A nanobody against a nuclear transport factor 2 family protein

The binder covers a largely helical surface of a nuclear transport factor 2 family protein from Pseudomonadota, along with an adjoining loop and short strand. All structures and binding outcomes described here are computed, and none is an experimental measurement.

Target sequence: MNTQSQTAHPVGELISQYLEAVGRKDESAVDRFFHPDIEYIVNGVTAPDPASGLPPISSDLEKAFPWFGIHRGRVAVKAFLNLLHQNLEVTAYGPRTVISDGGKAAAFGWFRLRALSTGRTIDVGYAVLAEVKEGLITKYQFVENTCAVADAFRIAGVWQFATGGAIHKIPASH

Starting nanobody sequence: QVQLVETGGGLVQPGGSLRLSCTASGFTYPILLMTWYRQAPGKQRELVAVITIPNDNKNYTDSVRGRFTISRDNTKNMVYLQMNSLKPEDTAVYYCNVKGDNSWGQGTQVTVSS

Residues are numbered sequentially along each chain, without an antibody numbering scheme. Initially, the binder's CDR1 residues Y29, L32 and L33 meet target K63, P66, A79 and L83. Framework L47 rests on target V75 and A76, CDR2 runs along target A79, N82 and Q86, and CDR3 residue K99 touches target P66. Each step edits the template, meaning the best design so far, and is judged against it.

1. K99E in the binder is expected to lower affinity for the target sharply. The CDR3 lysine lies against target P66, whereas the glutamate variant cannot be placed with confidence. A shorter, negatively charged side chain appears to be a poor substitute beside this loop. The template keeps K99.

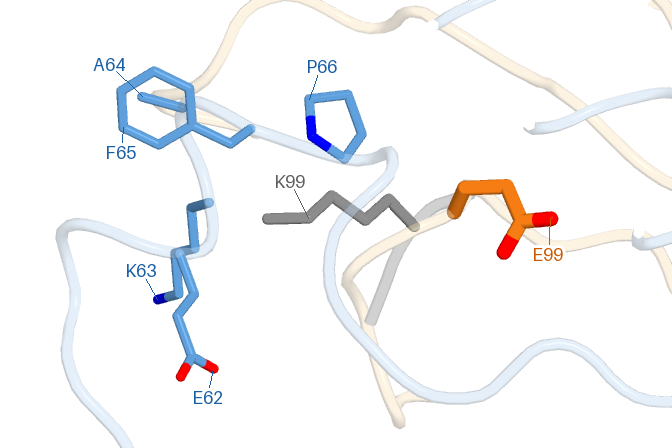
K99E is overlaid on the earlier design's pose near target E62, K63 and P66, with the old side chain gray, the new one orange and target residues blue. Only one of the repeated predictions is pictured each time, with dashes for its possible hydrogen bonds; the text goes by what most predictions agree on, which may be fewer bonds.

2. Here Y29W/V50D/T52S is examined. Predicted binding is greatly diminished. In the template, Y29 contacts target K63, V50 contacts A79, and T52 hydrogen-bonds to N82 and Q86. The variant has no reliable binding geometry and is discarded. Burying aspartate against alanine could be costly, although the edits cannot be separated.

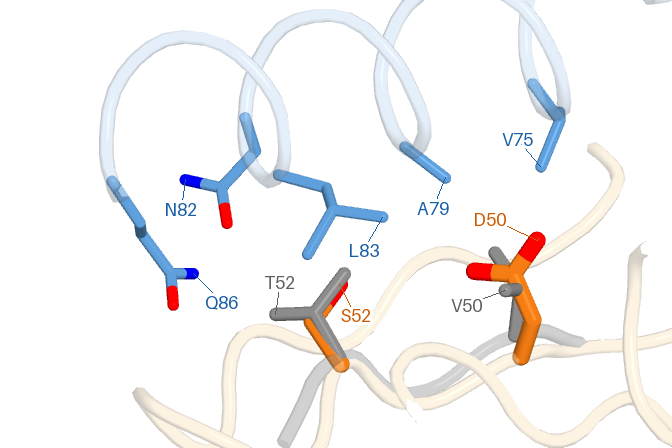
V50D and T52S are overlaid on the earlier design's pose near target A79, N82 and Q86.

3. Per the model, binding moves upward after L33M. The CDR1 leucine touches target A79, while methionine reaches F80 and L83. Its longer, flexible side chain probably fits this hydrophobic patch better, outweighing the loss of the hydrogen bond from binder T52 to target N82. The variant becomes the template.

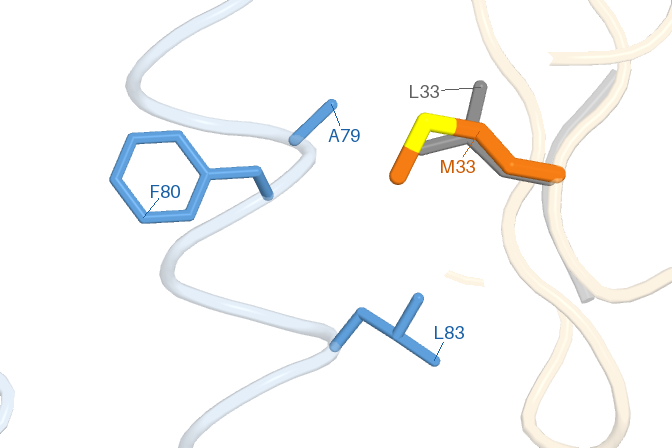
L33M is shown with target A79, F80 and L83.

4. For Y29R/M33I/N59D, the prediction is weakened binding. R29 retains the contact with target K63 but brings two positive charges together. I33 keeps target L83 and loses F80. In CDR2, N59 grazes target V75, K78, A79 and N82, whereas D59 settles on V75. Repulsion and reduced hydrophobic contact may both contribute, and the template is retained.

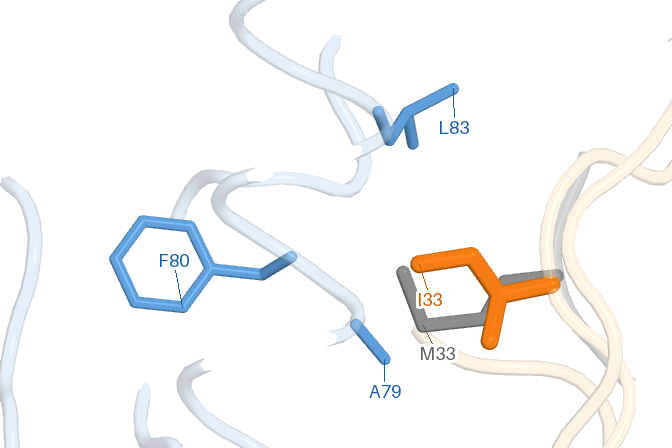
M33I is shown with target A79, F80 and L83.

5. K99W in the binder is expected to reduce affinity substantially. In the current template, the lysine touches target P66 and H71, but tryptophan yields no dependable complex. A rigid, bulky ring seems unable to replace the slender, charged chain, so K99 stays.

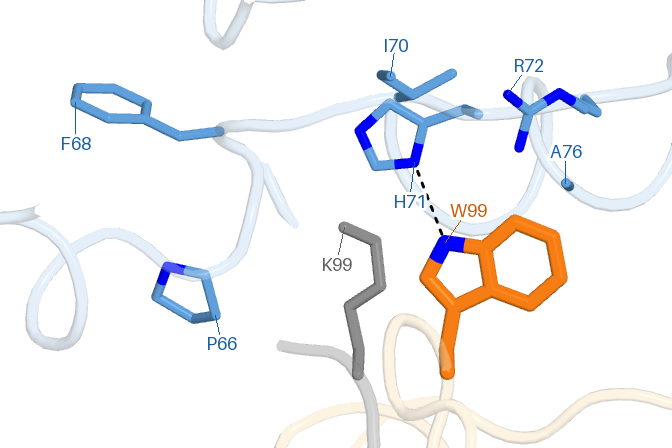
K99W is shown with target P66, F68, I70 and H71.

6. This step tests Y29I/L32I/V50W. Computed binding is severely diminished. The original residues contact target K63, P66 with L83, and A79, respectively, and the variant's position on the target is uncertain. Tryptophan may crowd the helix at A79, but either CDR1 edit could also be responsible. None is kept.

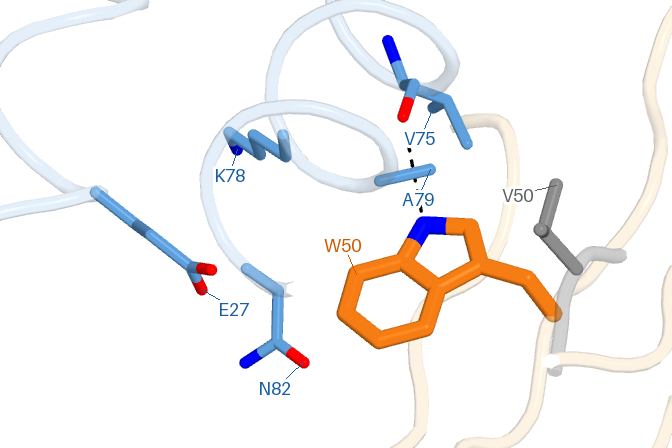
V50W is shown with target V75, K78, A79 and N82.

7. After Y29N/M33W/K99S, modelled binding falls steeply. The edits replace the side chains facing target K63, the F80/L83 patch and the P66/H71 pair, and no convincing arrangement emerges. Losing binder K99 may be enough, given steps 1 and 5, though this combination cannot establish that. The template stands.

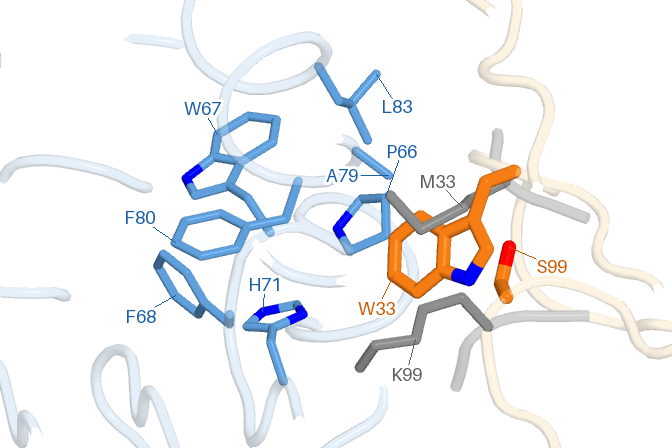
M33W and K99S are overlaid on the earlier design's pose near target P66, H71, F80 and L83.

8. The prediction for T52S alone is weaker binding. The CDR2 threonine touches target A79 and L83 and hydrogen-bonds to Q86, while serine retains only L83. Both residues have a hydroxyl, so the difference suggests that threonine's methyl group helps fill the space against the helix. T52 is retained.

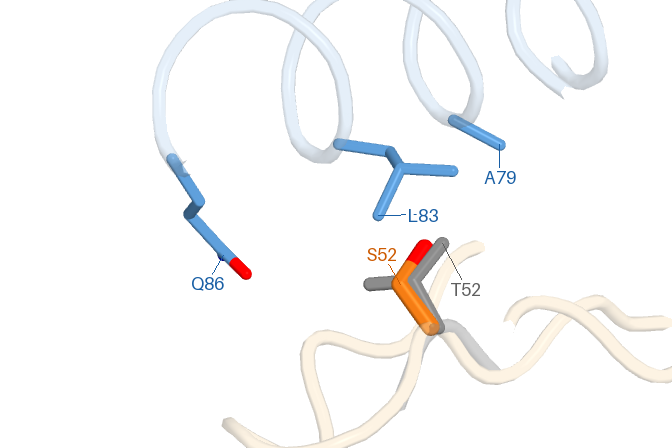
T52S is shown with target A79, L83 and Q86.

9. V50L in the binder is expected to cause a large drop in affinity. The CDR2 valine sits against target A79, and with leucine the complex is no longer confidently defined. Because both are hydrophobic, the likely problem is size or shape in a tight space. V50 remains.

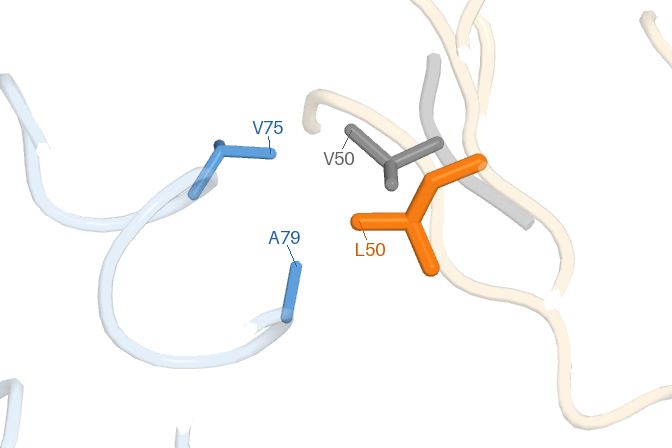
V50L is shown with target V75 and A79.

10. Here L32I is examined alone. Predicted binding is strongly diminished. The CDR1 leucine bridges target P66 and L83, but its isomer gives no trustworthy placement. Branching directly next to the backbone may disturb the binder loop or its fit between these residues. The edit is dropped.

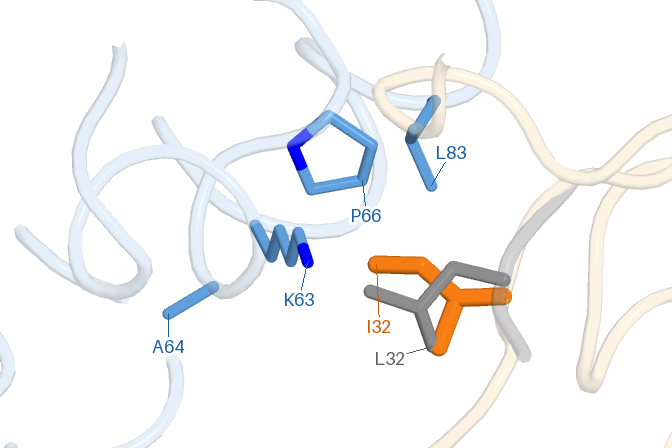
L32I is shown with target A64, P66 and L83.

11. Per the model, binding rises markedly after T52V/N59F/N102D. V52 keeps threonine's contacts with target A79 and L83 without the hydrogen bond to Q86. Where N59 only brushed the helix, F59 lies against target K78, A79 and N82. CDR3 position 102 makes no persistent contact before or after. Broader nonpolar packing plausibly explains the gain, but no edit can be credited individually. All three enter the template.

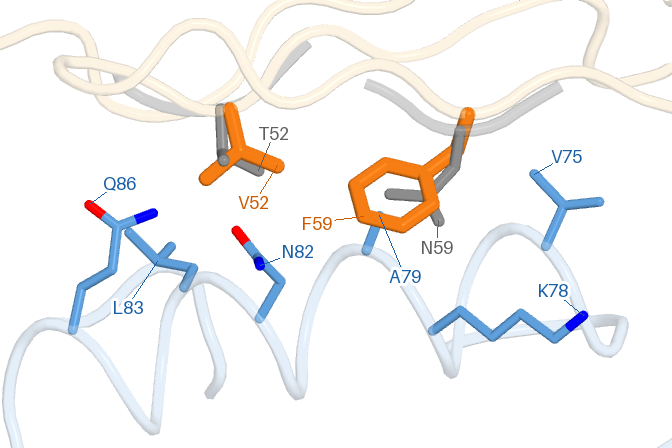
T52V and N59F are shown with target K78, A79, N82, L83 and Q86.

12. For P54H/F59V/G100Y, the prediction is much weaker binding. In the template, CDR2 residue P54 skims target Q86, F59 covers K78, A79 and N82, and CDR3 residue G100 has no lasting contact. The variant's pose is unresolved. Removing the aromatic ring may matter, as may replacing proline and glycine, which often shape loops. The template is unchanged.

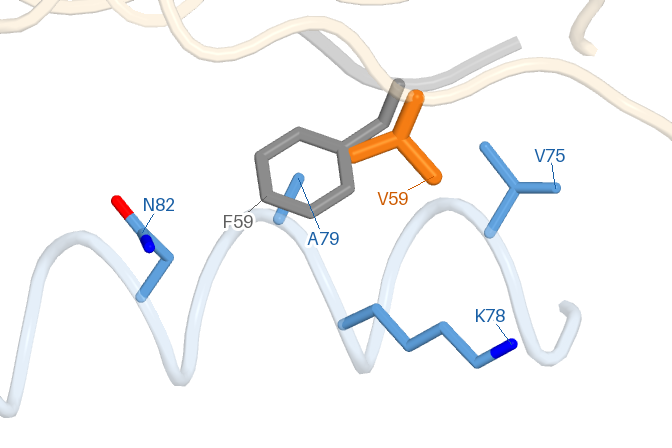
F59V is shown with target K78, A79 and N82.

13. Y29W/P54L/G100K in the binder is expected to lower affinity greatly. W29 still touches target K63, and L54 meets Q86 more fully than proline does. Unlike glycine, K100 contacts target P66 and hydrogen-bonds to the F68 backbone. Binder N55 also gains a hydrogen bond to target N82. These added contacts do not explain the loss, and the edits are discarded.

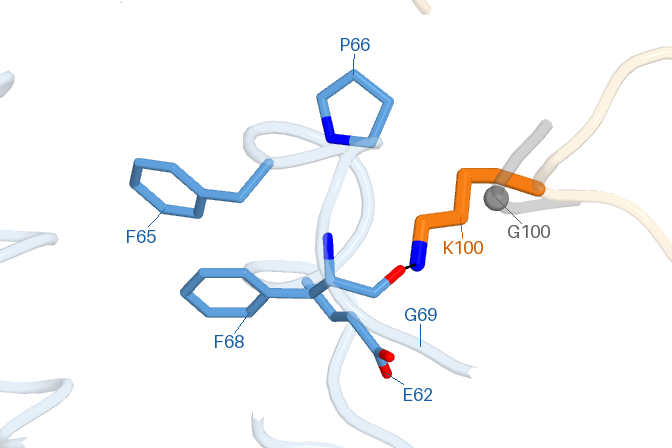
G100K is shown with target P66, F68 and G69.

14. This step tests V50M. Computed binding is diminished. Methionine adds target A76 to valine's contact with A79, and binder M33 gains target P66, so lost contacts are not the explanation. Together with V50L, the result suggests limited room, to which flexible methionine adapts better than leucine. The template keeps valine.

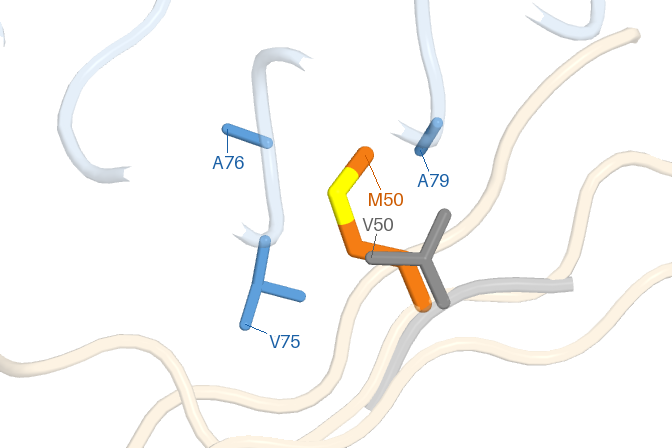
V50M is shown with target V75, A76 and A79.

15. After K99I, modelled binding drops sharply. In this template, lysine touches target P66 and H71 and hydrogen-bonds to the I70 backbone. Isoleucine loses that bond and only grazes the two residues. Lysine's reach and terminal amine probably both matter, consistent with every substitution tried here. K99 is retained.

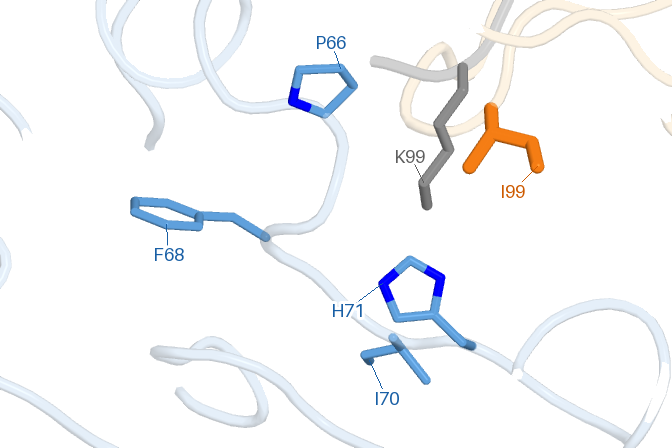
K99I is shown with target P66, I70 and H71.

16. The prediction for Y29D/P54A/F59K is greatly weakened binding. The original residues face target K63, Q86 and the K78/A79/N82 patch, respectively, and the variant cannot be positioned reliably. D29 could in principle attract target K63, while K59 could repel K78 and sacrifices the ring's packing. Their separate effects are unknown, and none is adopted.

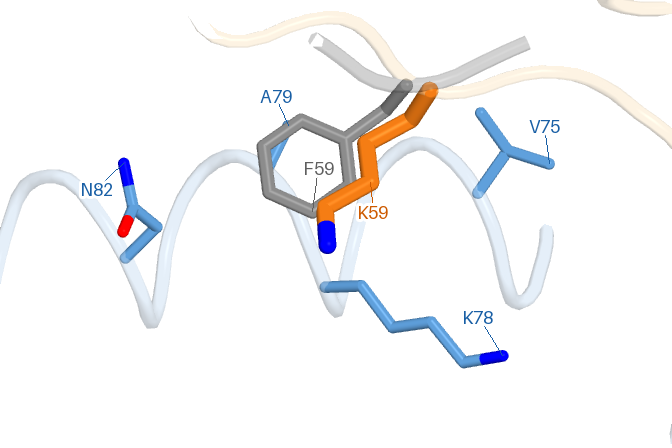
F59K is shown with target K78, A79 and N82.

17. M33W/I53G/G100D in the binder is expected to lower affinity. W33 adds target H71 to methionine's contacts with A79, F80 and L83. In CDR2, I53 lightly touches target L83 and Q86, whereas G53 hydrogen-bonds to Q86 through its backbone. D100, unlike glycine, brushes target F68 and G69. Binder K99 shifts its hydrogen bond from the target's I70 backbone to that of F68. The contacts offer no clear cause, and the template stands.

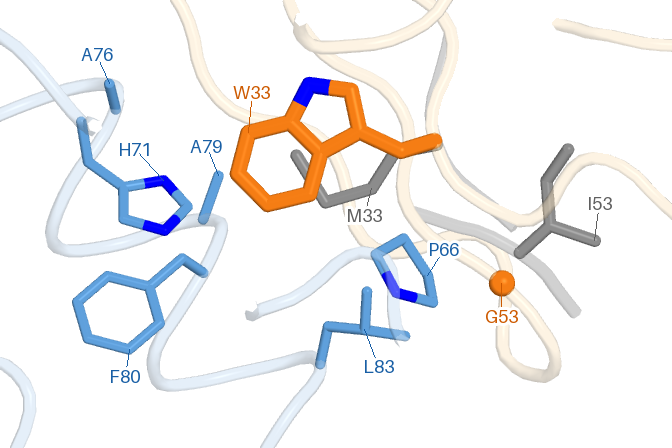
M33W and I53G are shown with target H71, A79, F80 and L83.

18. Here L32Q is examined. Predicted binding is enhanced. Glutamine touches target P66 and L83, as leucine does, so the contacts alone do not explain the gain. Like leucine and unlike isoleucine, it is unbranched next to the backbone, and its polar tip may suit a partly exposed site. The edit is carried forward.

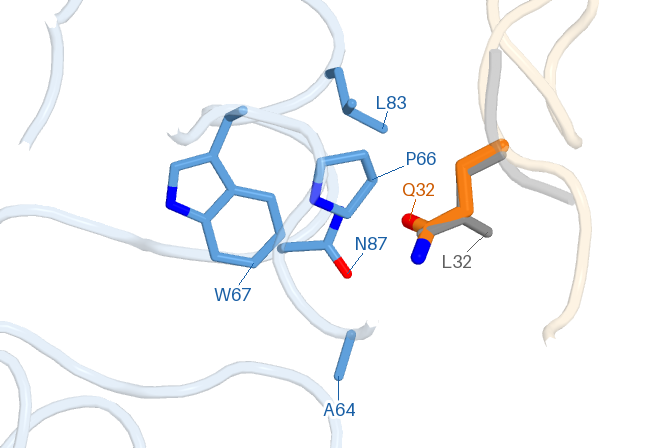
L32Q is shown with target P66, W67, L83 and N87.

The best design overall carries L32Q/L33M/T52V/N59F/N102D. It has a confidently modelled interface and is predicted to bind far better than the starting nanobody.

Final sequence: QVQLVETGGGLVQPGGSLRLSCTASGFTYPIQMMTWYRQAPGKQRELVAVIVIPNDNKFYTDSVRGRFTISRDNTKNMVYLQMNSLKPEDTAVYYCNVKGDDSWGQGTQVTVSS

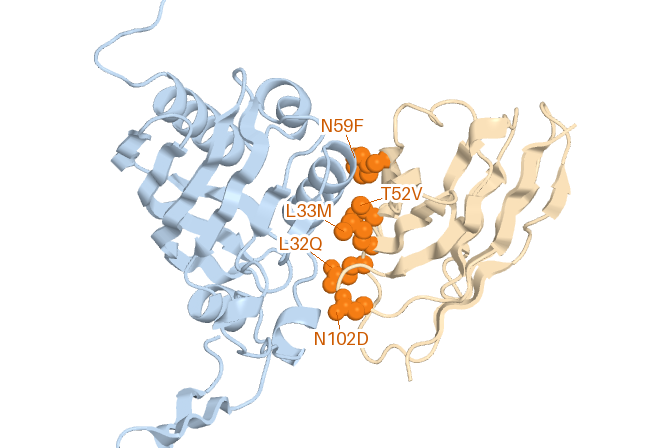
The final complex is shown with the target pale blue, the binder pale orange and side chains that differ from the start as orange spheres.

Against this target, the predictions favor close, mostly nonpolar packing on the helix around A79 and L83. Binder position 33 suits a flexible methionine, and position 50 a compact valine. V52 and an aromatic F59, which covers target K78, A79 and N82, are favored as part of a joint edit with N102D. Beside the target loop, position 32 does best with glutamine against P66 and L83. Position 99 favors lysine, which lies along P66 and can donate a hydrogen bond to the target backbone, at F68 in the final design.

Binder Y29 on target K63, L47 on V75 and A76, N55 on Q86, and N57, hydrogen-bonded to N82, complete the interface, although none is tested alone. The predictions argue against replacing K99, enlarging V50, shrinking position 52 to serine or placing isoleucine at 32. More tentatively, they discourage positive charges facing target K63 or K78 and replacement of binder P54 or G100. They favor a good fit over additional contacts, which in several variants accompany weaker predicted binding.